Biochemist: The target is a BLUF domain-containing protein from Gilvibacter.

Target sequence: MKTSIHTVCYVSTAISTITNDNVNEVFDGIVEKNLSLGITGVLLFSHENFMQVMEGPPHNLLPLYETIKRDQRHHHIIEILNQSTSERMFENYQTGFSIVDNSDQIFSLQKYLRFIEDNFDGAVKKRAEVVRPFIY

Starting minibinder: GIEKVMERVIEKNKDRFKELKIKLIEEDDYGNMKFSFYYLIKGAKKAKYFELLILNSTDEEKFDIMFARLNSAYKLWLGSQ

Predicted structure:
């Protein structure tokens, strides 16, 4: 039986005390924690907003997403996609999960998603198309 | 329906945009939809165009996604002024 993967992407507004100067400290350890749960993806902080893609086993990902939705460090959460998937977009990007908070990293992520759009077909291509407009 | 979603998005954005036109340009057998957006932000010199793919979802989810995308376009322009 094939192990299922679930993918969630959302955008939200960060509270004003989170800035480019402190975001990596605020989320210290999140990369290691998410990878230990089998979760790959990105957390982007830009223009006072979060954008996150999370992909991984639904039994770890879905409860985490419910916790994220209740987290008081952001508000006005808009879900961009939330679906069962057979493959990941980010398993080969960086270490598998990244915090993205500067223009060089944003540009790198944009290029990566365009590479997926240009070189893959089917569902993974569509997911990259859906997500890429929210990376800015 | 989807026409009412597009009309509502335009109405909710009229304070930011001098022109905003949204068209459904593609729908597949799974309910995924692609929309075209032609827009001119109040104070901007040039109109712009983008396409947006939205996977099968409720009307309210489509509204939220369209609104988020237009908000990103507006914030990018505002930051460039």
């Amino acid at each position: 039986m094939k192990t299922s993967i679930h993918t969630v992407c959302y955008v939200s507004t960060a509270i004003s005390t989170i800035t480019n100067d402190n975001v990596n400290e605020v989320f210290d350890g999140i990369v290691e924690k998410n990878l230990s749960l089998g979760i790959t993806g990105v957390l982007l902080f830009s223009h006072e907003n979060f954008m996150q893609v999370m992909e991984g086993p639904p039994h770890n990902l879905l409860p985490l997403y419910e916790t994220i939705k209740r987290d008081q460090r952001h508000h006005h959460i808009i879900e961009i996609l939330n679906q069962s998937t057979s493959e990941r977009m980010f398993e080969n990007y960086q270490t598998g999960f990244s915090i993205v908070d500067n223009s060089d990293q944003i540009f790198s992520l944009q290029k990566y998603l365009r590479f997926i759009e240009d070189n893959f077909d089917g569902a993974v291509k569509k997911r990259a198309e859906v997500v890429r407009p929210f990376i800015y | 329906g989807i026409e009412k979603v597009m009309e509502r998005v335009i109405e909710k954005n009229k304070d930011r945009f001098k022109e905003l036109k949204i068209k459904l340009i593609e729908e597949d057998d799974y309910g995924n939809m692609k929309f075209s957006f032609y827009y001119l932000i109040k104070g901007a010199k040039k109109a712009k165009y983008f396409e947006l793919l939205i996977l099968n979802s409720t009307d309210e989810e489509k509204f939220d996604i369209m609104f988020a995308r237009l908000n990103s376009a507006y914030k990018l322009w505002l930051g460039s002024q």

All structures and outcomes here are computed predictions, untested by experiment.

The first variant is L53F/L55E. The binder's L53, on strand 3, rests against target K126, E129 and V130, and its loop residue L55 also meets V130. Does the pair sacrifice predicted binding strength?

Structural biologist: Yes, a great deal, and the starting design remains the incumbent, our best so far. The variant has no reliable placement on the target, so its contacts cannot be read. A bulky ring may crowd the site, or a charge may sit poorly beside valine, but the two effects are not separated.

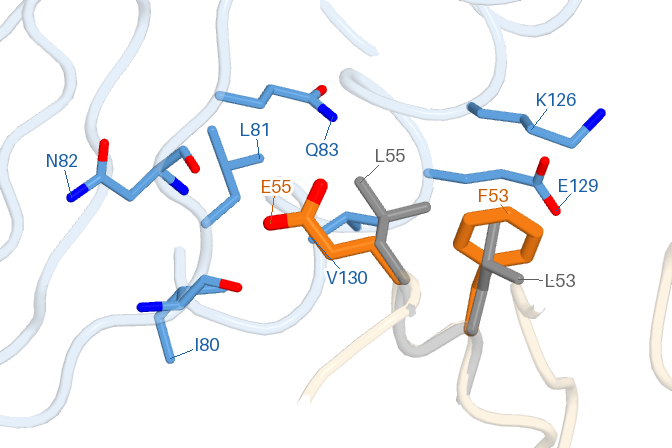
L53F/L55E laid onto the earlier design's pose, with old side chains gray, new ones orange and target residues blue, including L81, K126, E129 and V130. Only one of the repeated predictions is pictured each time, with dashes for its possible hydrogen bonds; the description keeps to bonds found in a majority of the models.

Biochemist: L53R changes only the leucine lying against target K126, E129 and V130. Is it predicted to be deleterious?

Structural biologist: Yes, severely, and again no dependable bound arrangement emerges. Arginine might seem a partner for E129, but leucine probably serves to cover V130 and the hydrocarbon stems of the two charged residues, a job poorly suited to a long cation.

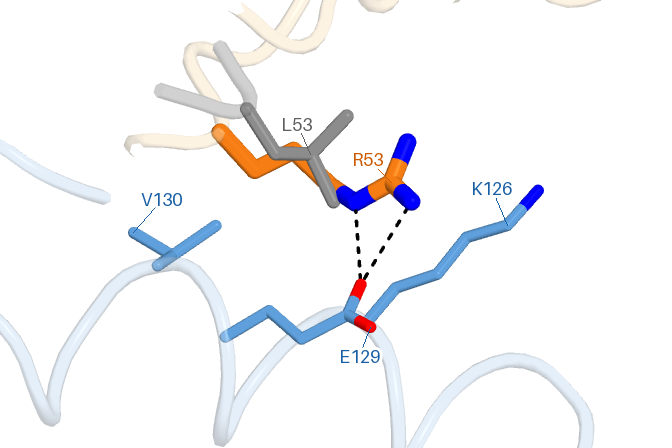
L53R, shown with target K126, E129 and V130.

Biochemist: Binder N32, on strand 2, only grazes target K126. Is N32D expected to make the binder stickier?

Structural biologist: Yes, stickier in the model, and it becomes the incumbent. D32 forms a salt bridge with that lysine. Aspartate is nearly the same shape as asparagine, so the gain probably comes from adding a complementary charge without needing more room.

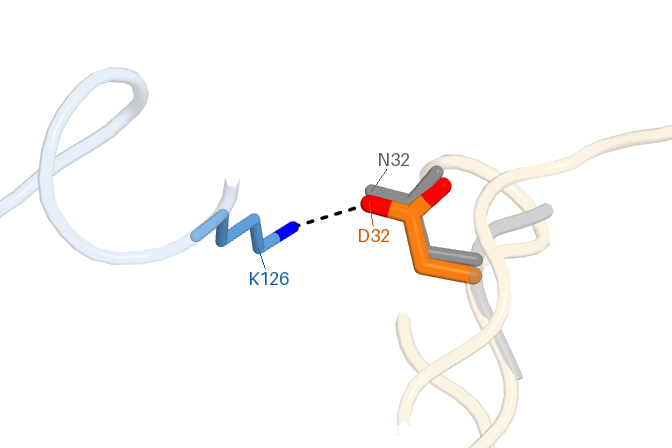
N32D, shown with target K126.

Biochemist: In this incumbent, loop residue Y30 brushes target K126, and L76 on helix 2 has no consistent partner. In what direction, if any, would Y30E/L76A move predicted binding?

Structural biologist: Upward, and both substitutions carry forward. E30 makes a salt bridge with target K126, and A76 settles against target H47 and Y136. Elsewhere, binder L55 picks up target L81, while binder R69 gains hydrogen bonds to target Y136 and the backbone of P133. The smaller alanine may let the helix seat more closely, though this variant cannot divide the credit.

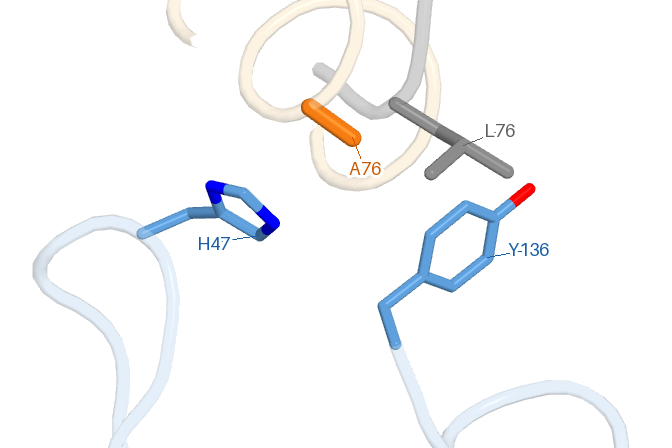
L76A, shown with target H47 and Y136.

Biochemist: Also on helix 2, I65 contacts target I80 and F134, and A68 contacts target I78. What's the likely effect of I65V/A68S?

Structural biologist: A predicted loss in binding, so the incumbent stays. V65 keeps both partners, but S68 only skims target V11 and I78. One substitution removes a carbon and the other adds a hydroxyl, and either could weaken the fit to this hydrophobic patch.

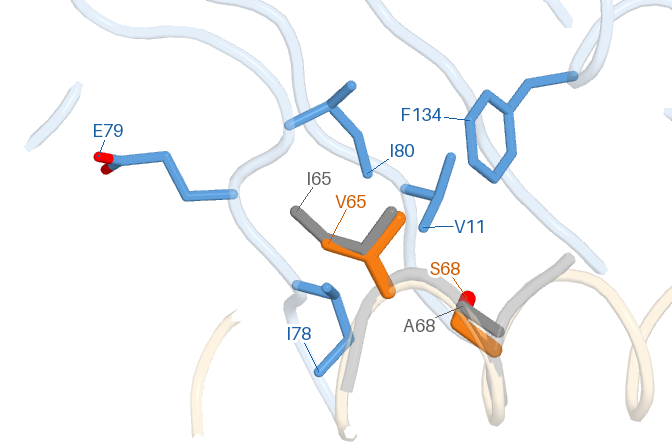
I65V/A68S, shown with target V11, I78, I80 and F134.

Biochemist: Binder S72 starts out against target Y136. In the computational model, does S72L tighten or loosen the complex?

Structural biologist: It tightens the modelled complex, giving a new incumbent. L72 reaches from helix 2 to target F134. An aromatic ring offers a broad nonpolar face, which leucine can presumably bury better than a small, polar serine.

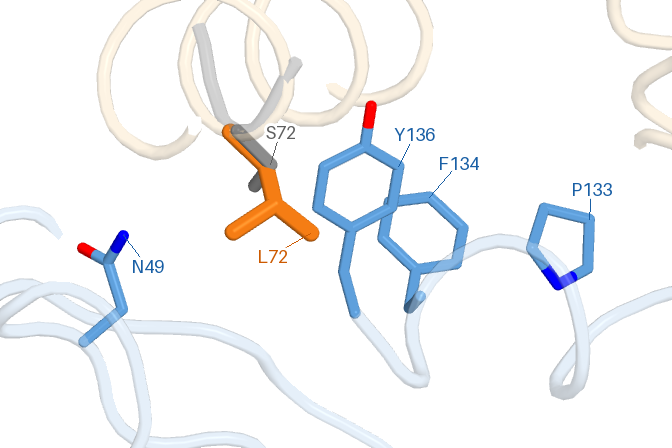
S72L, shown with target N49, P133, F134 and Y136.

Biochemist: L53Y/A73M alters the leucine against target K126, E129 and V130, plus a helix 2 alanine that scarcely reaches target Y136. Does it sacrifice predicted strength?

Structural biologist: Yes, it does, and neither is kept. Y53 retains the same three neighbours and M73 leans on target Y136, but binder R69 loses its packing against that tyrosine. Methionine may displace the arginine, or the ring at 53 may fit less well than leucine.

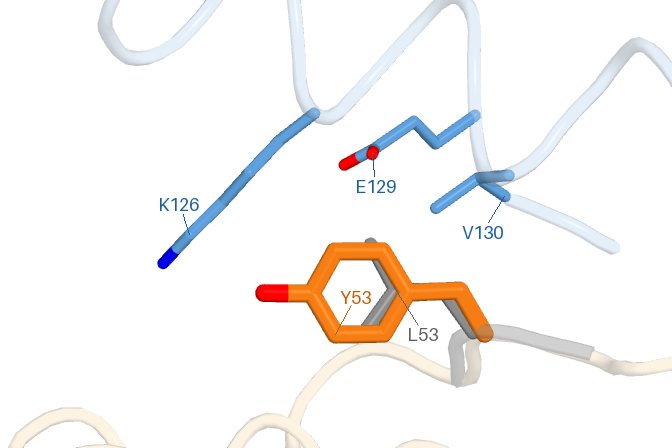
L53Y, shown with target K126, E129 and V130.

Biochemist: Next door on strand 3, L52 sits against target P133 and F134. Is L52F deleterious to binding?

Structural biologist: Yes, it is predicted to be. F52 contacts the same pair, yet binder K34 loses its salt bridge with target E129, and binder I65 loses touch with target F134. The larger ring seems to be accommodated at the expense of the surrounding interface.

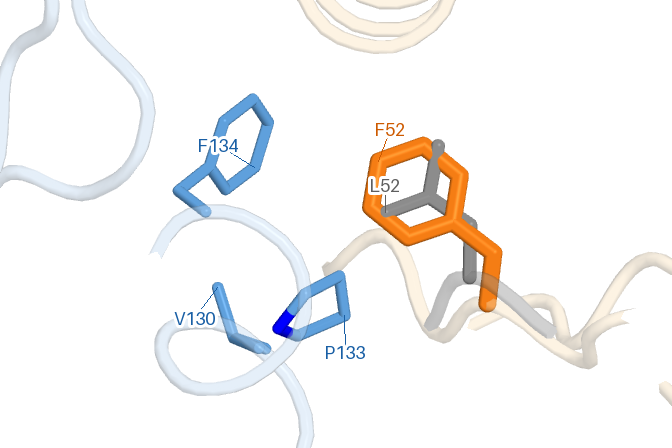
L52F, shown with target V130, P133 and F134.

Biochemist: On helix 2, L72 rests on target F134, while K75 lightly touches target T13, H47 and N49. Is L72W/K75L likely to make the binder stickier?

Structural biologist: No, the prediction is less sticky. W72 spreads across target V11, L44, N49, M51, F134 and Y136, while L75 just grazes H47 and N49. Touching more residues need not mean fitting better. Tryptophan's bulk or the loss of lysine may carry a cost, but the contacts don't settle it.

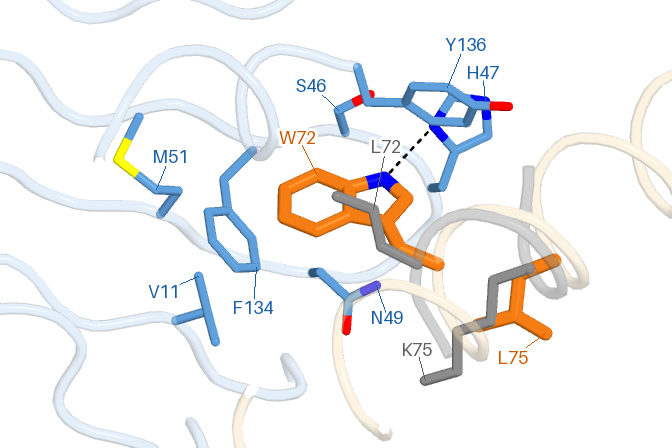
L72W/K75L, shown with target V11, H47, N49, M51, F134 and Y136.

Biochemist: Binder D64, in the same helix, lies against target I78. Which way, if any, would D64N move binding?

Structural biologist: Predicted binding stays about where it is, so D64 remains. N64 makes the same contact, suggesting that the charge matters little here.

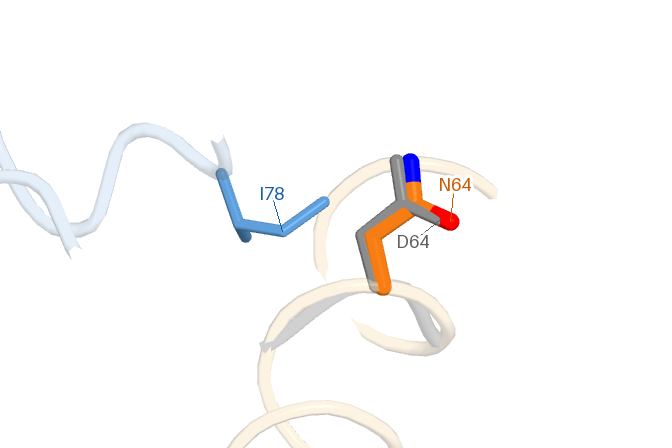
D64N, shown with target I78.

Biochemist: Binder E30 has its salt bridge to target K126. What's the likely effect of E30F?

Structural biologist: No real change is predicted, and E30 stays. F30 hardly reaches the lysine, so that bridge looks dispensable, perhaps because binder D28 and D32 can also pair with it.

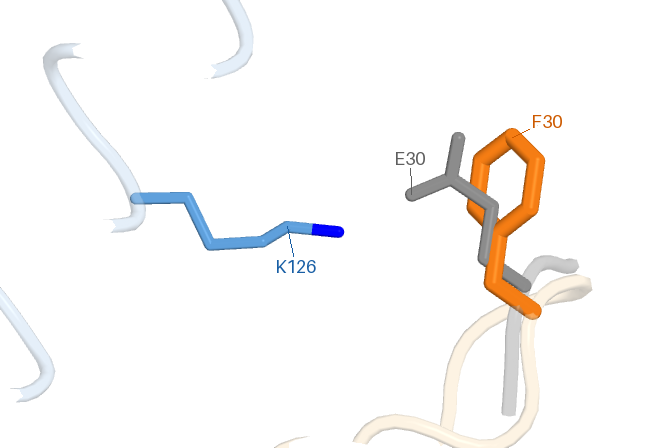
E30F, shown with target K126.

Biochemist: K75R replaces the binder lysine at the fringe of target T13, H47 and N49. Does it tighten or loosen the modelled complex?

Structural biologist: Neither to any clear degree, so the incumbent holds. R75 makes fuller contact with target T13, but that apparently adds little at the edge of the interface.

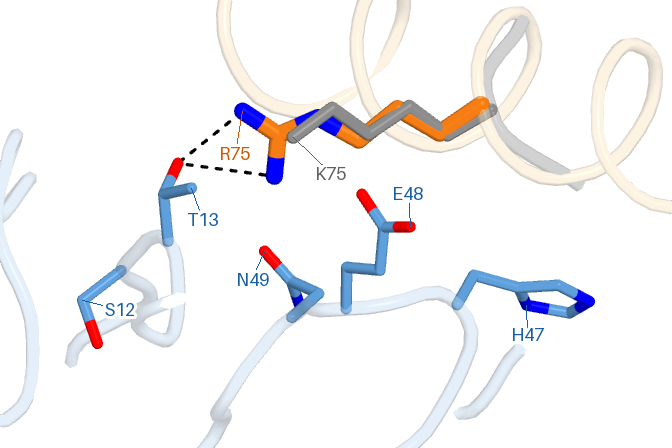
K75R, shown with target T13, H47 and N49.

Biochemist: E30Q swaps the glutamate paired with target K126 for its neutral amide. Does that sacrifice binding strength?

Structural biologist: No, predicted strength is about preserved, and the incumbent is unchanged. Q30 has no lasting contact with the target. Together with E30F, this hints that the earlier Y30E/L76A gain owes more to the alanine, although L76A is not examined alone.

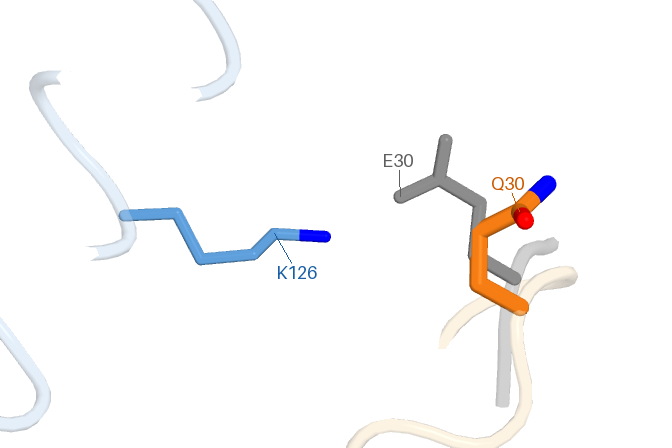
E30Q, shown with target K126.

Biochemist: Binder D28, on strand 1, also forms a salt bridge with target K126. Is D28S deleterious?

Structural biologist: No, it is roughly neutral in the model, and is not adopted. S28 makes no stable contact, and binder E30 loses its bridge as well. One lysine probably offers diminishing returns to additional acids, and binder D32 may be enough.

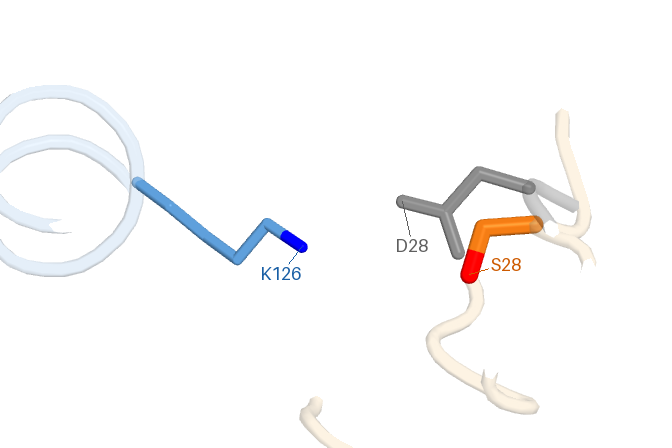
D28S, shown with target K126.

Biochemist: Binder D32 pairs with target K126. Binder R69 lies across target P133, F134 and Y136 and hydrogen-bonds to the proline's backbone. Is D32E/R69L likely to make the binder stickier?

Structural biologist: No, it is computed to be less sticky, so both are dropped. E32 keeps the salt bridge and adds packing against the lysine. L69 still meets target P133 and F134 but loses the hydrogen bond and Y136, which binder A73 now contacts. Leucine's side chain cannot donate a hydrogen bond, making R69L the more plausible cause, though D32E may contribute.

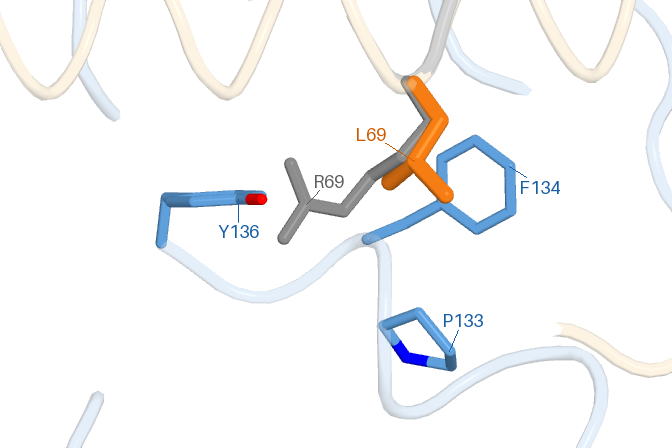
R69L, shown with target P133, F134 and Y136.

Biochemist: Binder L72 contacts target F134, and binder A76 contacts target H47 and Y136. In what direction, if any, would L72M/A76G move binding?

Structural biologist: Predicted binding essentially stays put, as does the incumbent. M72 reaches both F134 and Y136 on the target, while G76 only brushes the alanine's former partners. Each may be tolerated, or a gain at one may offset a loss at the other.

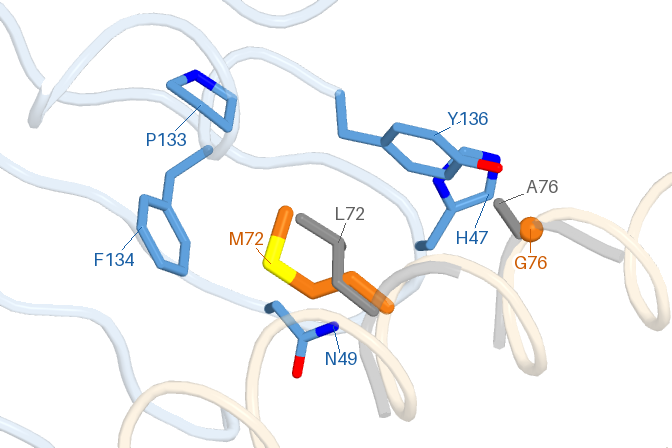
L72M/A76G, shown with target H47, N49, P133, F134 and Y136.

Biochemist: Which design ranks best overall?

Structural biologist: The one carrying Y30E/N32D/S72L/L76A. It is predicted to bind far better than the start, and its interface is modelled with confidence.

Its sequence: GIEKVMERVIEKNKDRFKELKIKLIEEDDEGDMKFSFYYLIKGAKKAKYFELLILNSTDEEKFDIMFARLNLAYKAWLGSQ

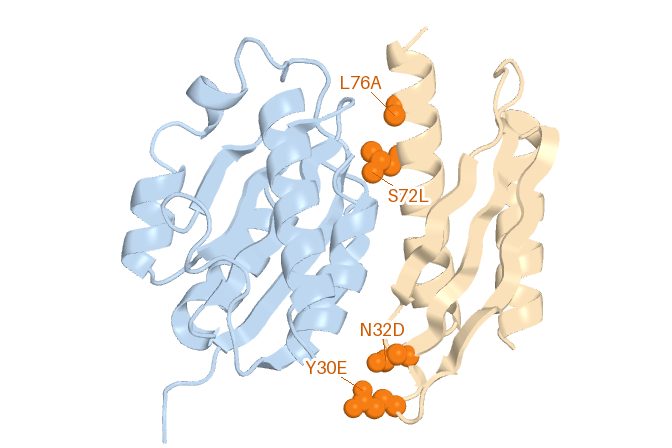
The whole final complex, with the target pale blue, the binder pale orange and side chains that differ from the start as orange spheres.

Biochemist: So what does this target want from a binder?

Structural biologist: The predictions favor aliphatic side chains of modest size over the target's hydrophobic surface. Binder L52, L53 and L55 cover target V130, P133, F134 and L81, while binder I65, A68 and L72 cover target I78, I80 and F134. Leucine outperforms serine at binder position 72, and a small residue appears to suit 76, beside target H47 and Y136.

Among polar contacts, they favor an acid at binder position 32, facing target K126, and probably arginine at 69, which combines packing with a hydrogen bond to the target's backbone. Binder K34 pairs with target E129, though its worth is not isolated. The extra acids at binder positions 28 and 30 are individually replaceable, and 64 and 75 accept conservative substitutions.

The clearest things to avoid in the binder are arginine at 53 and phenylalanine at 52. Aromatic rings at 53 or 72, and valine at 65 with serine at 68, also look unfavorable, although that evidence comes only from paired substitutions.